# Redesigning a minibinder for the SCP2 domain of mouse peroxisomal multifunctional enzyme type 2

A phenylalanine on a target helix is the landmark of this site, with side chains from two binder helices gathered around it. The target is the SCP2 domain of mouse peroxisomal multifunctional enzyme type 2, and the binder has 91 residues. All structures and outcomes here are computed, not measured at the bench.

Target: SALVFGEIGRRLKSVGREVVKKANAVFEWHITKGGTVAAKWTIDLKSGSGEVYQGPAKGSADVTIIISDEDFMEVVFGKLDPQKAFFSGRLKARGNIMLSQKLQMILKDYAKL

Starting binder: SLSKEDEKELEDILKRFKKRFKKLGEGKKFEKIVEKGEEMKPEDLFVAIWKLLFEYYEKHGGPMPKELEKQFNEDIMAAQEFAEKLRRRAQ

Here is the predicted structure of the unmutated complex.
């Protein structure tokens, strides 16, 4: 999953201002392996042209997403529908989950990128 | 295969969603989804409902009244909790 977050960060250098305007949110990700959190990543789409960094959100996160590394990669590559993952319990989310619509757009653009 | 109690809870969740989609002007589309979903598992019906909301955001660029957004958030969480409860009983 680290490579995916790195690619999102690189893409924000060119399209981040537009994405920030549309999302205006901070997404904190808890990537699990074997049921325990193995890594945390933050996609900050609220300030500047956006930023992706390892670790929890420096301020407050608007949405926290908990997903296994394997399921995350399936969502990114279009093999797992994130809405199906949510209602089946494979993806958990806290906070303003209505903002997750923007998340699907980001992951869709990654497959394009 | 749903108990009477579970069917009532599902009906209550769907009534709340209907109210929200009517405020968006999407009440008829919502009713059509529910009609087609009468034989679906609740989990699959909830996915279809969420996708209607996603289509709304894509079409309209996303702004809706803040209170309505909060209400959708609450209803979606209730649907997820209902689906989780059913999964635990099926184990």
């Amino acid at each position: 999953s680290a490579l995916v977050f790195g690619e999102i960060g690189r893409r924000l250098k060119s399209v981040g201002r537009e994405v920030v305007k549309k999302a205006n949110a901070v997404f904190e990700w808890h990537i699990t392996k074997g049921g325990t959190v193995a890594a945390k990543w933050t996609i900050d789409l609220k300030s500047g042209s956006g930023e992706v960094y390892q670790g929890p959100a420096k301020g407050s996160a608007d949405v926290t997403i908990i997903i296994s590394d394997e399921d995350f990669m399936e969502v990114v590559f279009g093999k797992l529908d994130p809405q199906k993952a949510f209602f089946s319990g494979r993806l958990k989310a806290r906070g303003n989950i209505m903002l997750s619509q923007k998340l699907q757009m980001i992951l869709k653009d990654y497959a394009k990128l | 295969s749903l108990s009477k109690e579970d069917e009532k809870e599902l009906e209550d969740i769907l009534k709340r969603f209907k109210k929200r989609f009517k405020k968006l002007g999407e009440g008829k589309k919502f009713e059509k989804i529910v009609e087609k979903g009468e034989e679906m598992k609740p989990e699959d019906l909830f996915v279809a409902i969420w996708k209607l909301l996603f289509e709304y955001y894509e079409k309209h660029g996303g702004p809706m009244p803040k209170e309505l957004e909060k209400q959708f958030n609450e209803d979606i969480m209730a649907a997820q909790e209902f689906a989780e409860k059913l999964r635990r009983r099926a184990q």

That phenylalanine is target F87. Binder helices 3 and 4 cover it and the nonpolar target residues F86, I97 and M98. Each step changes two binder residues in the baseline, meaning the best design so far.

## Step 1: W50→N and R87→T

W50→N with R87→T leaves predicted binding about the same, so the baseline stays. Asparagine gives up tryptophan's packing against target Q83, F86 and I97, but keeps F87 and hydrogen-bonds to Q101. Threonine loses arginine's bonds to the target backbone. New contacts, including a salt bridge from binder D44 to target K84, may compensate.

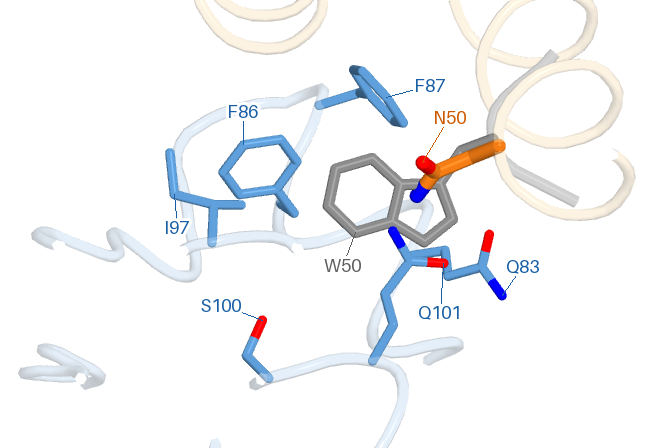
W50→N, with the old side chain gray, the new one orange, and target residues including F87 and Q101 blue. Dashes in these pictures mark polar contacts in a single prediction; the discussion ignores those that don't recur across predictions.

## Step 2: K51→R and I76→V

The calculation is indifferent to K51→R plus I76→V, and neither is kept. Both are conservative: arginine preserves the salt bridge to target D81, and valine, one carbon smaller than isoleucine, still reaches target F86 and I97.

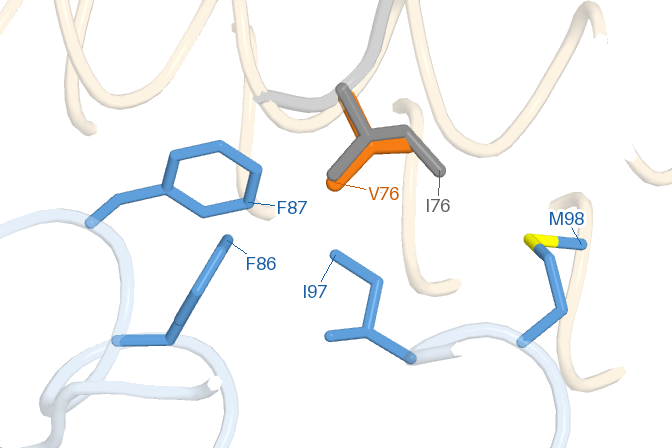
I76→V beside target F86, F87, I97 and M98.

## Step 3: F46→L and Y57→V

With F46→L and Y57→V, the modelled interface holds level and the baseline stands. Leucine takes over the ring's contact with target F87. Valine trades tyrosine's contacts with target M98 and Q101 for one with K102, so the packing shifts without evident benefit.

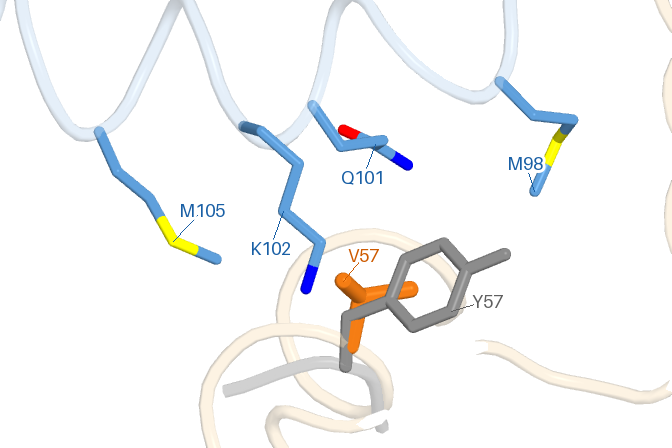
Y57→V near target M98, Q101 and K102.

## Step 4: W50→M and G62→L

W50→M and G62→L slightly improve the modelled interface, and both enter the baseline. Methionine retains target Q83, F87 and Q101 while releasing F86 and I97. Loop position 62 has no lasting target contact before or after. Elsewhere, binder N73 gains a hydrogen bond to target N96. A flexible side chain at 50 may let the helices settle better, but neither change is tested alone.

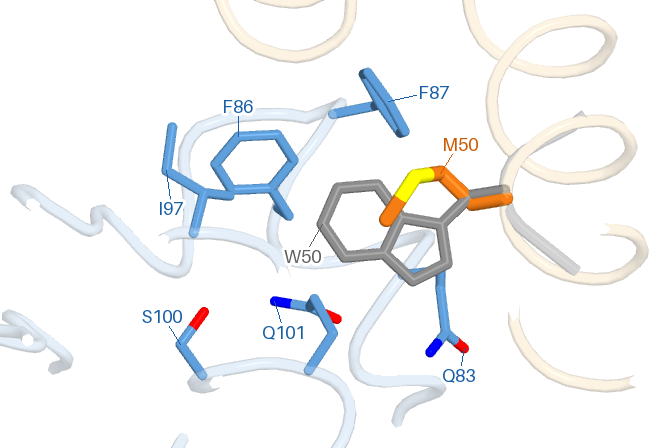
W50→M among target Q83, F86, F87, I97 and Q101.

## Step 5: K51→N and F54→H

Predicted binding hardly moves with K51→N and F54→H, which are set aside. Asparagine loses the salt bridge to target D81 and only grazes Q83. Histidine gives up phenylalanine's packing on target M98 and K102 but hydrogen-bonds to Q83 and Q101. These bonds and new salt bridges elsewhere plausibly offset the losses.

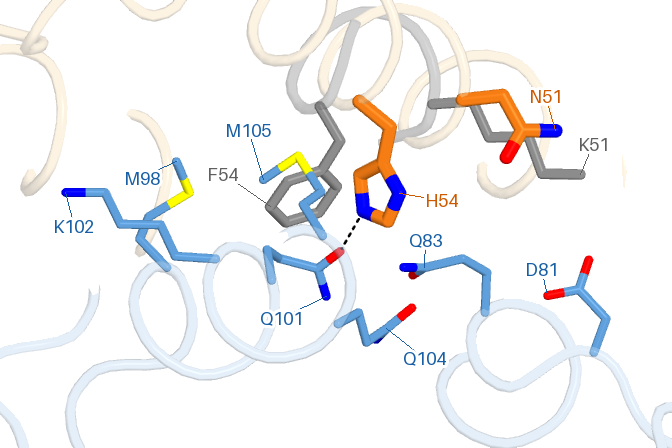
F54→H and K51→N with target D81, Q83, Q101 and M105.

## Step 6: M50→W and E58→K

The calculation disfavors M50→W with E58→K, so the baseline is unchanged. Tryptophan adds contact with target F86 and a hydrogen bond to Q101, yet binder N73 loses its bond to target N96. Lysine still rests on target M105 and removes a negative charge near D109. The bulky ring seems the likelier problem, though the pair cannot prove it.

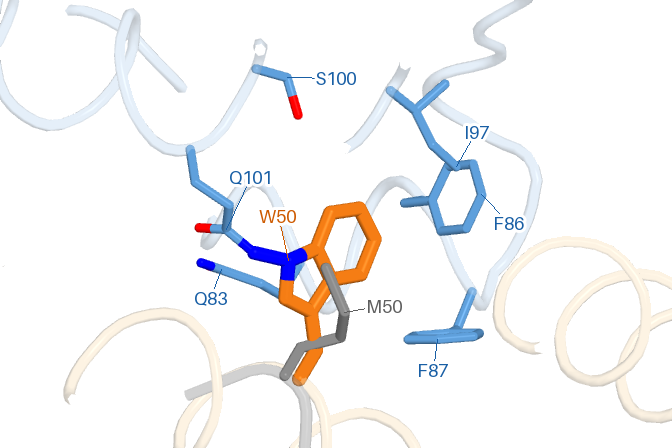
M50→W facing target Q83, F86, F87 and Q101.

## Step 7: K51→N and N73→T

K51→N and N73→T are predicted to impair binding and are dropped. The baseline's N73 hydrogen-bonds to target N96 and the backbone of I97 and M98, whereas threonine merely leans on I97. Binder position 51 swaps its salt bridge to target D81 for a hydrogen bond to Q83. Since K51→N is tolerated in step 5, losing the amide at 73 probably costs more.

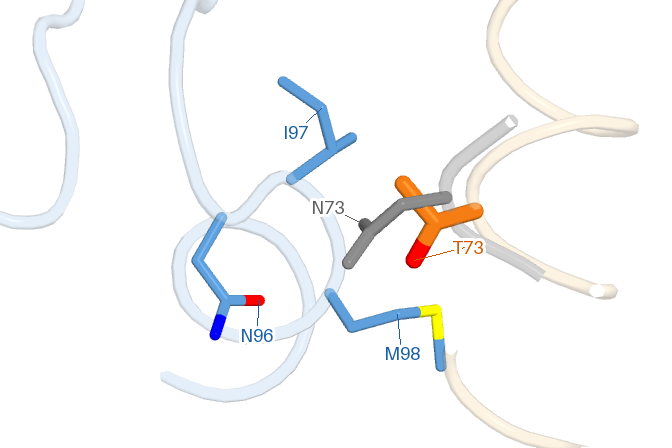
N73→T against target N96, I97 and M98.

## Step 8: F54→L and I76→M

The modelled interface improves with F54→L and I76→M, giving a new baseline. Leucine keeps target M98, Q101 and M105 and exchanges K102 for Q83. Methionine at 76 stays on target M98 but leaves F86. Meanwhile, binder M50 picks up target F86 and M98, and binder K51 hydrogen-bonds to target Q83. This looks like a better collective fit of nonpolar side chains, with the credit belonging to the pair.

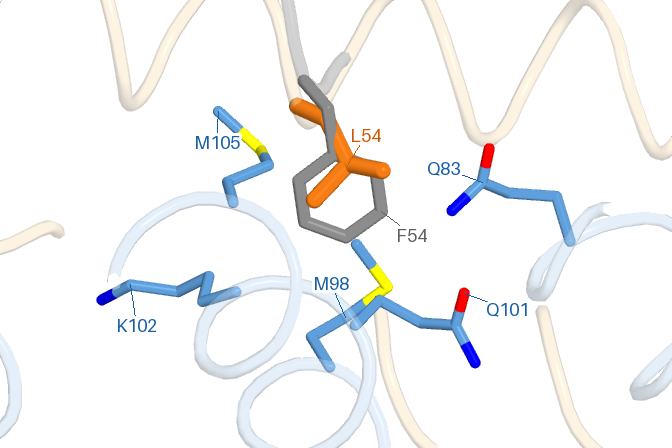
F54→L amid target Q83, M98, Q101, K102 and M105.

## Step 9: F46→L and E58→M

F46→L together with E58→M is slightly disfavored by the calculation and is not kept. Leucine still meets target F87, and methionine meets target M105 without glutamate's repulsion from D109. Binder E43 and L54 lose contact with target S88 and M105 respectively, but the contacts offer no clear cause.

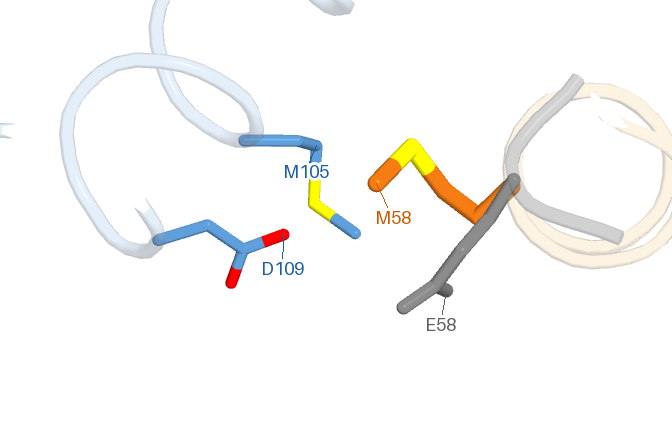
E58→M next to target M105 and D109.

## Step 10: M50→Y and Y57→E

After M50→Y and Y57→E, the modelled interface deteriorates, so both are discarded. Tyrosine at 50 keeps methionine's partners and adds a bond to the backbone of target I97. Glutamate at 57 only brushes target M98 and K102, where the ring had packed. Lost nonpolar cover at 57, crowding at 50, or both could be responsible.

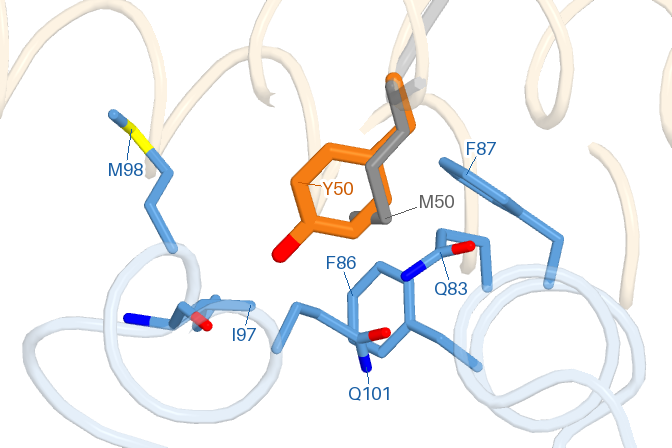
M50→Y surrounded by target F86, F87, I97 and M98.

## Step 11: E58→K and A79→G

E58→K with A79→G is predicted to improve binding slightly, and both carry forward. Lysine keeps the contact with target M105 while removing the like-charge pairing with D109, a plausible benefit. Glycine loses most of alanine's contact with target F87, and its contribution is unclear. The result adds to the suspicion that tryptophan is the liability in step 6.

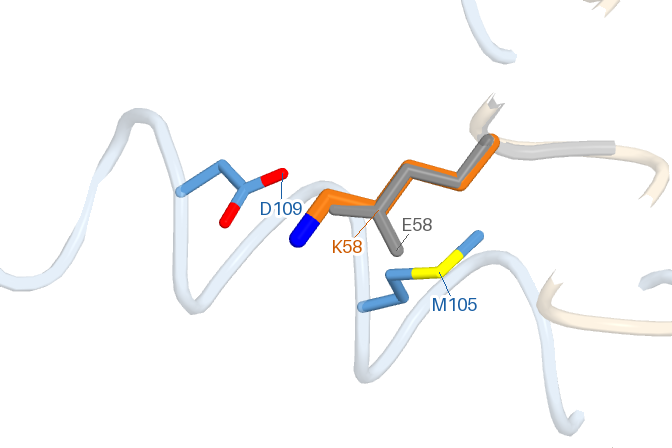
E58→K alongside target M105 and D109.

## Step 12: M76→F and Q80→A

A slight deterioration of the modelled interface follows M76→F and Q80→A, so the baseline holds. Both new side chains gain contact with target F87. However, alanine cannot replace glutamine's hydrogen bonds to the backbone of target F86 and L91, which may outweigh the added packing.

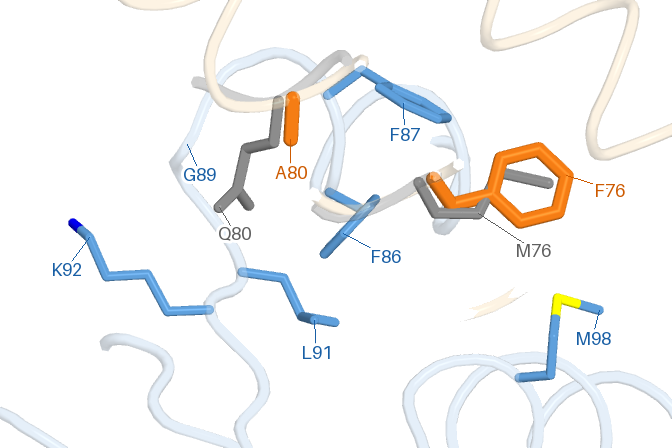
Q80→A and M76→F with target F86, F87, L91 and M98.

## Step 13: F17→L and M76→F

F17→L plus M76→F makes little difference to predicted binding and is not adopted. Binder position 17, in helix 1, has no persistent target contact with either side chain. Phenylalanine at 76 again adds target F87 to M98, with no evident penalty, which points toward Q80→A as the cost in step 12.

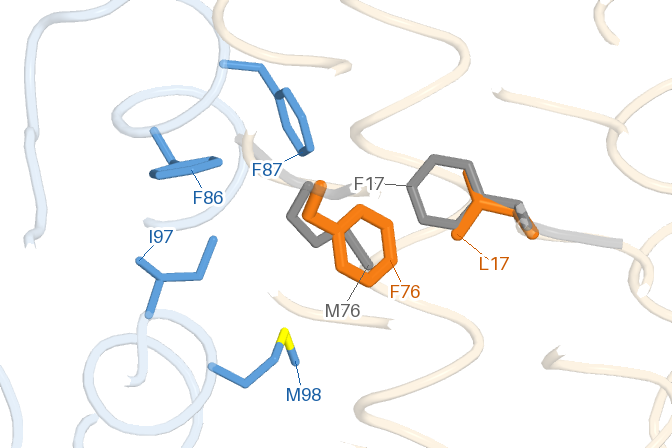
M76→F and F17→L, with target F86, F87, I97 and M98 drawn.

## Step 14: P63→K and M76→F

The calculation neither favors nor disfavors P63→K with M76→F, leaving the baseline in place. Neither proline nor lysine at 63 engages the target, although neighboring binder L62 gains contacts with target K22, K102 and I106. Binder F76 spans target F87 and M98 as before. Extra contacts evidently need not bring a predicted gain.

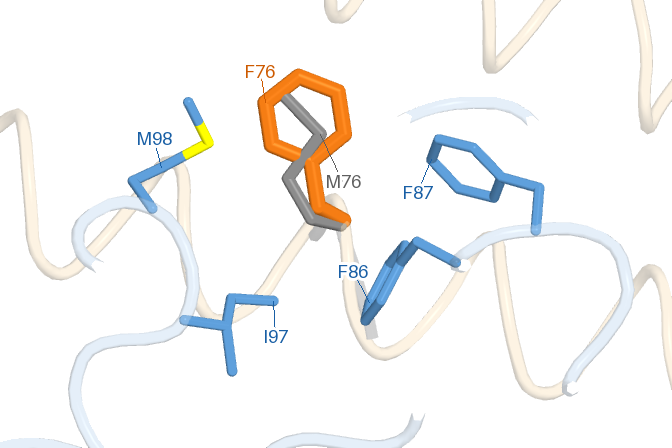
M76→F close to target F87 and M98.

## Step 15: F46→Y and K58→M

F46→Y and K58→M are predicted to impair binding, and neither is retained. Their target partners remain F87 and M105 respectively, so the contacts do not explain the decline. Possible costs are accommodating tyrosine's hydroxyl and losing a positive charge near target D109.

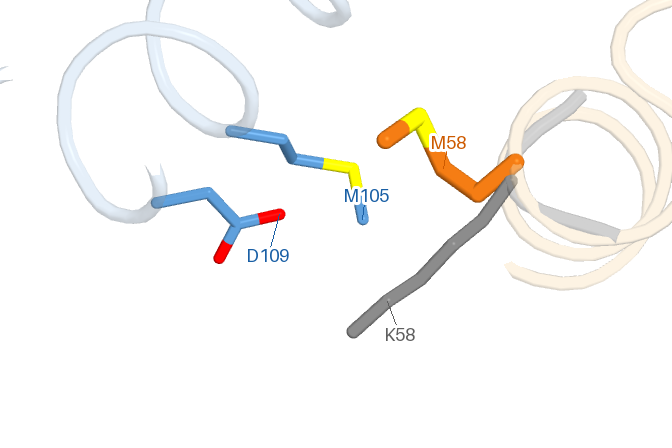
K58→M by target M105 and D109.

## Step 16: N73→K and Q80→I

The modelled interface deteriorates sharply with N73→K and Q80→I, and the pair is rejected. Lysine bonds to the backbone of target G95 but abandons asparagine's hydrogen bonds to N96, I97 and M98. Isoleucine lies against target F86 and F87 without glutamine's backbone bonds. Binder M50 and L54 also lose target M98, suggesting that the two amides help position the whole interface.

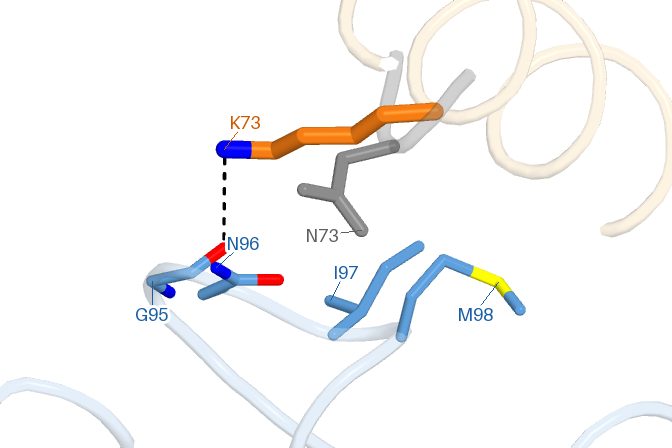
N73→K opposite target G95, N96, I97 and M98.

## The resulting design

The best design is the baseline from step 11, carrying W50→M, F54→L, E58→K, G62→L, I76→M and A79→G. The calculation favors it by a large margin over the start, and its interface is predicted with confidence.

Final binder: SLSKEDEKELEDILKRFKKRFKKLGEGKKFEKIVEKGEEMKPEDLFVAIMKLLLEYYKKHGLPMPKELEKQFNEDMMAGQEFAEKLRRRAQ

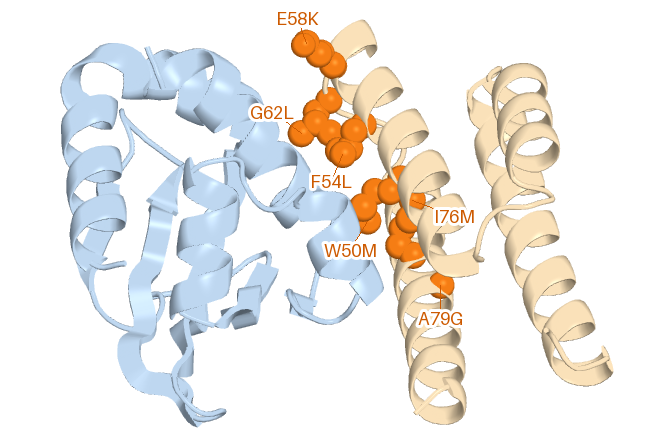
The whole final complex, with the target pale blue, the binder pale orange and side chains that differ from the start as orange spheres.

## What this target wants from a binder

The predictions favor a nonpolar center over target F86, F87 and M98, with flexible binder M50 and compact L54 flanked by F46, V47, L53 and Y57. At binder position 76, methionine and phenylalanine fare similarly.

They also favor amides at binder N73 and Q80, which hydrogen-bond to the target backbone. At the edges, the preferred design has lysines at 51 and 58, toward target D81 and D109, although the salt bridge from 51 appears dispensable.

Predicted binding falls in designs that replace either amide, put a large aromatic back at binder position 50, place glutamate at 57, or combine methionine at 58 with a replacement for F46. Because the changes come in pairs, these warnings are inferences, and the strongest is against removing both amides together.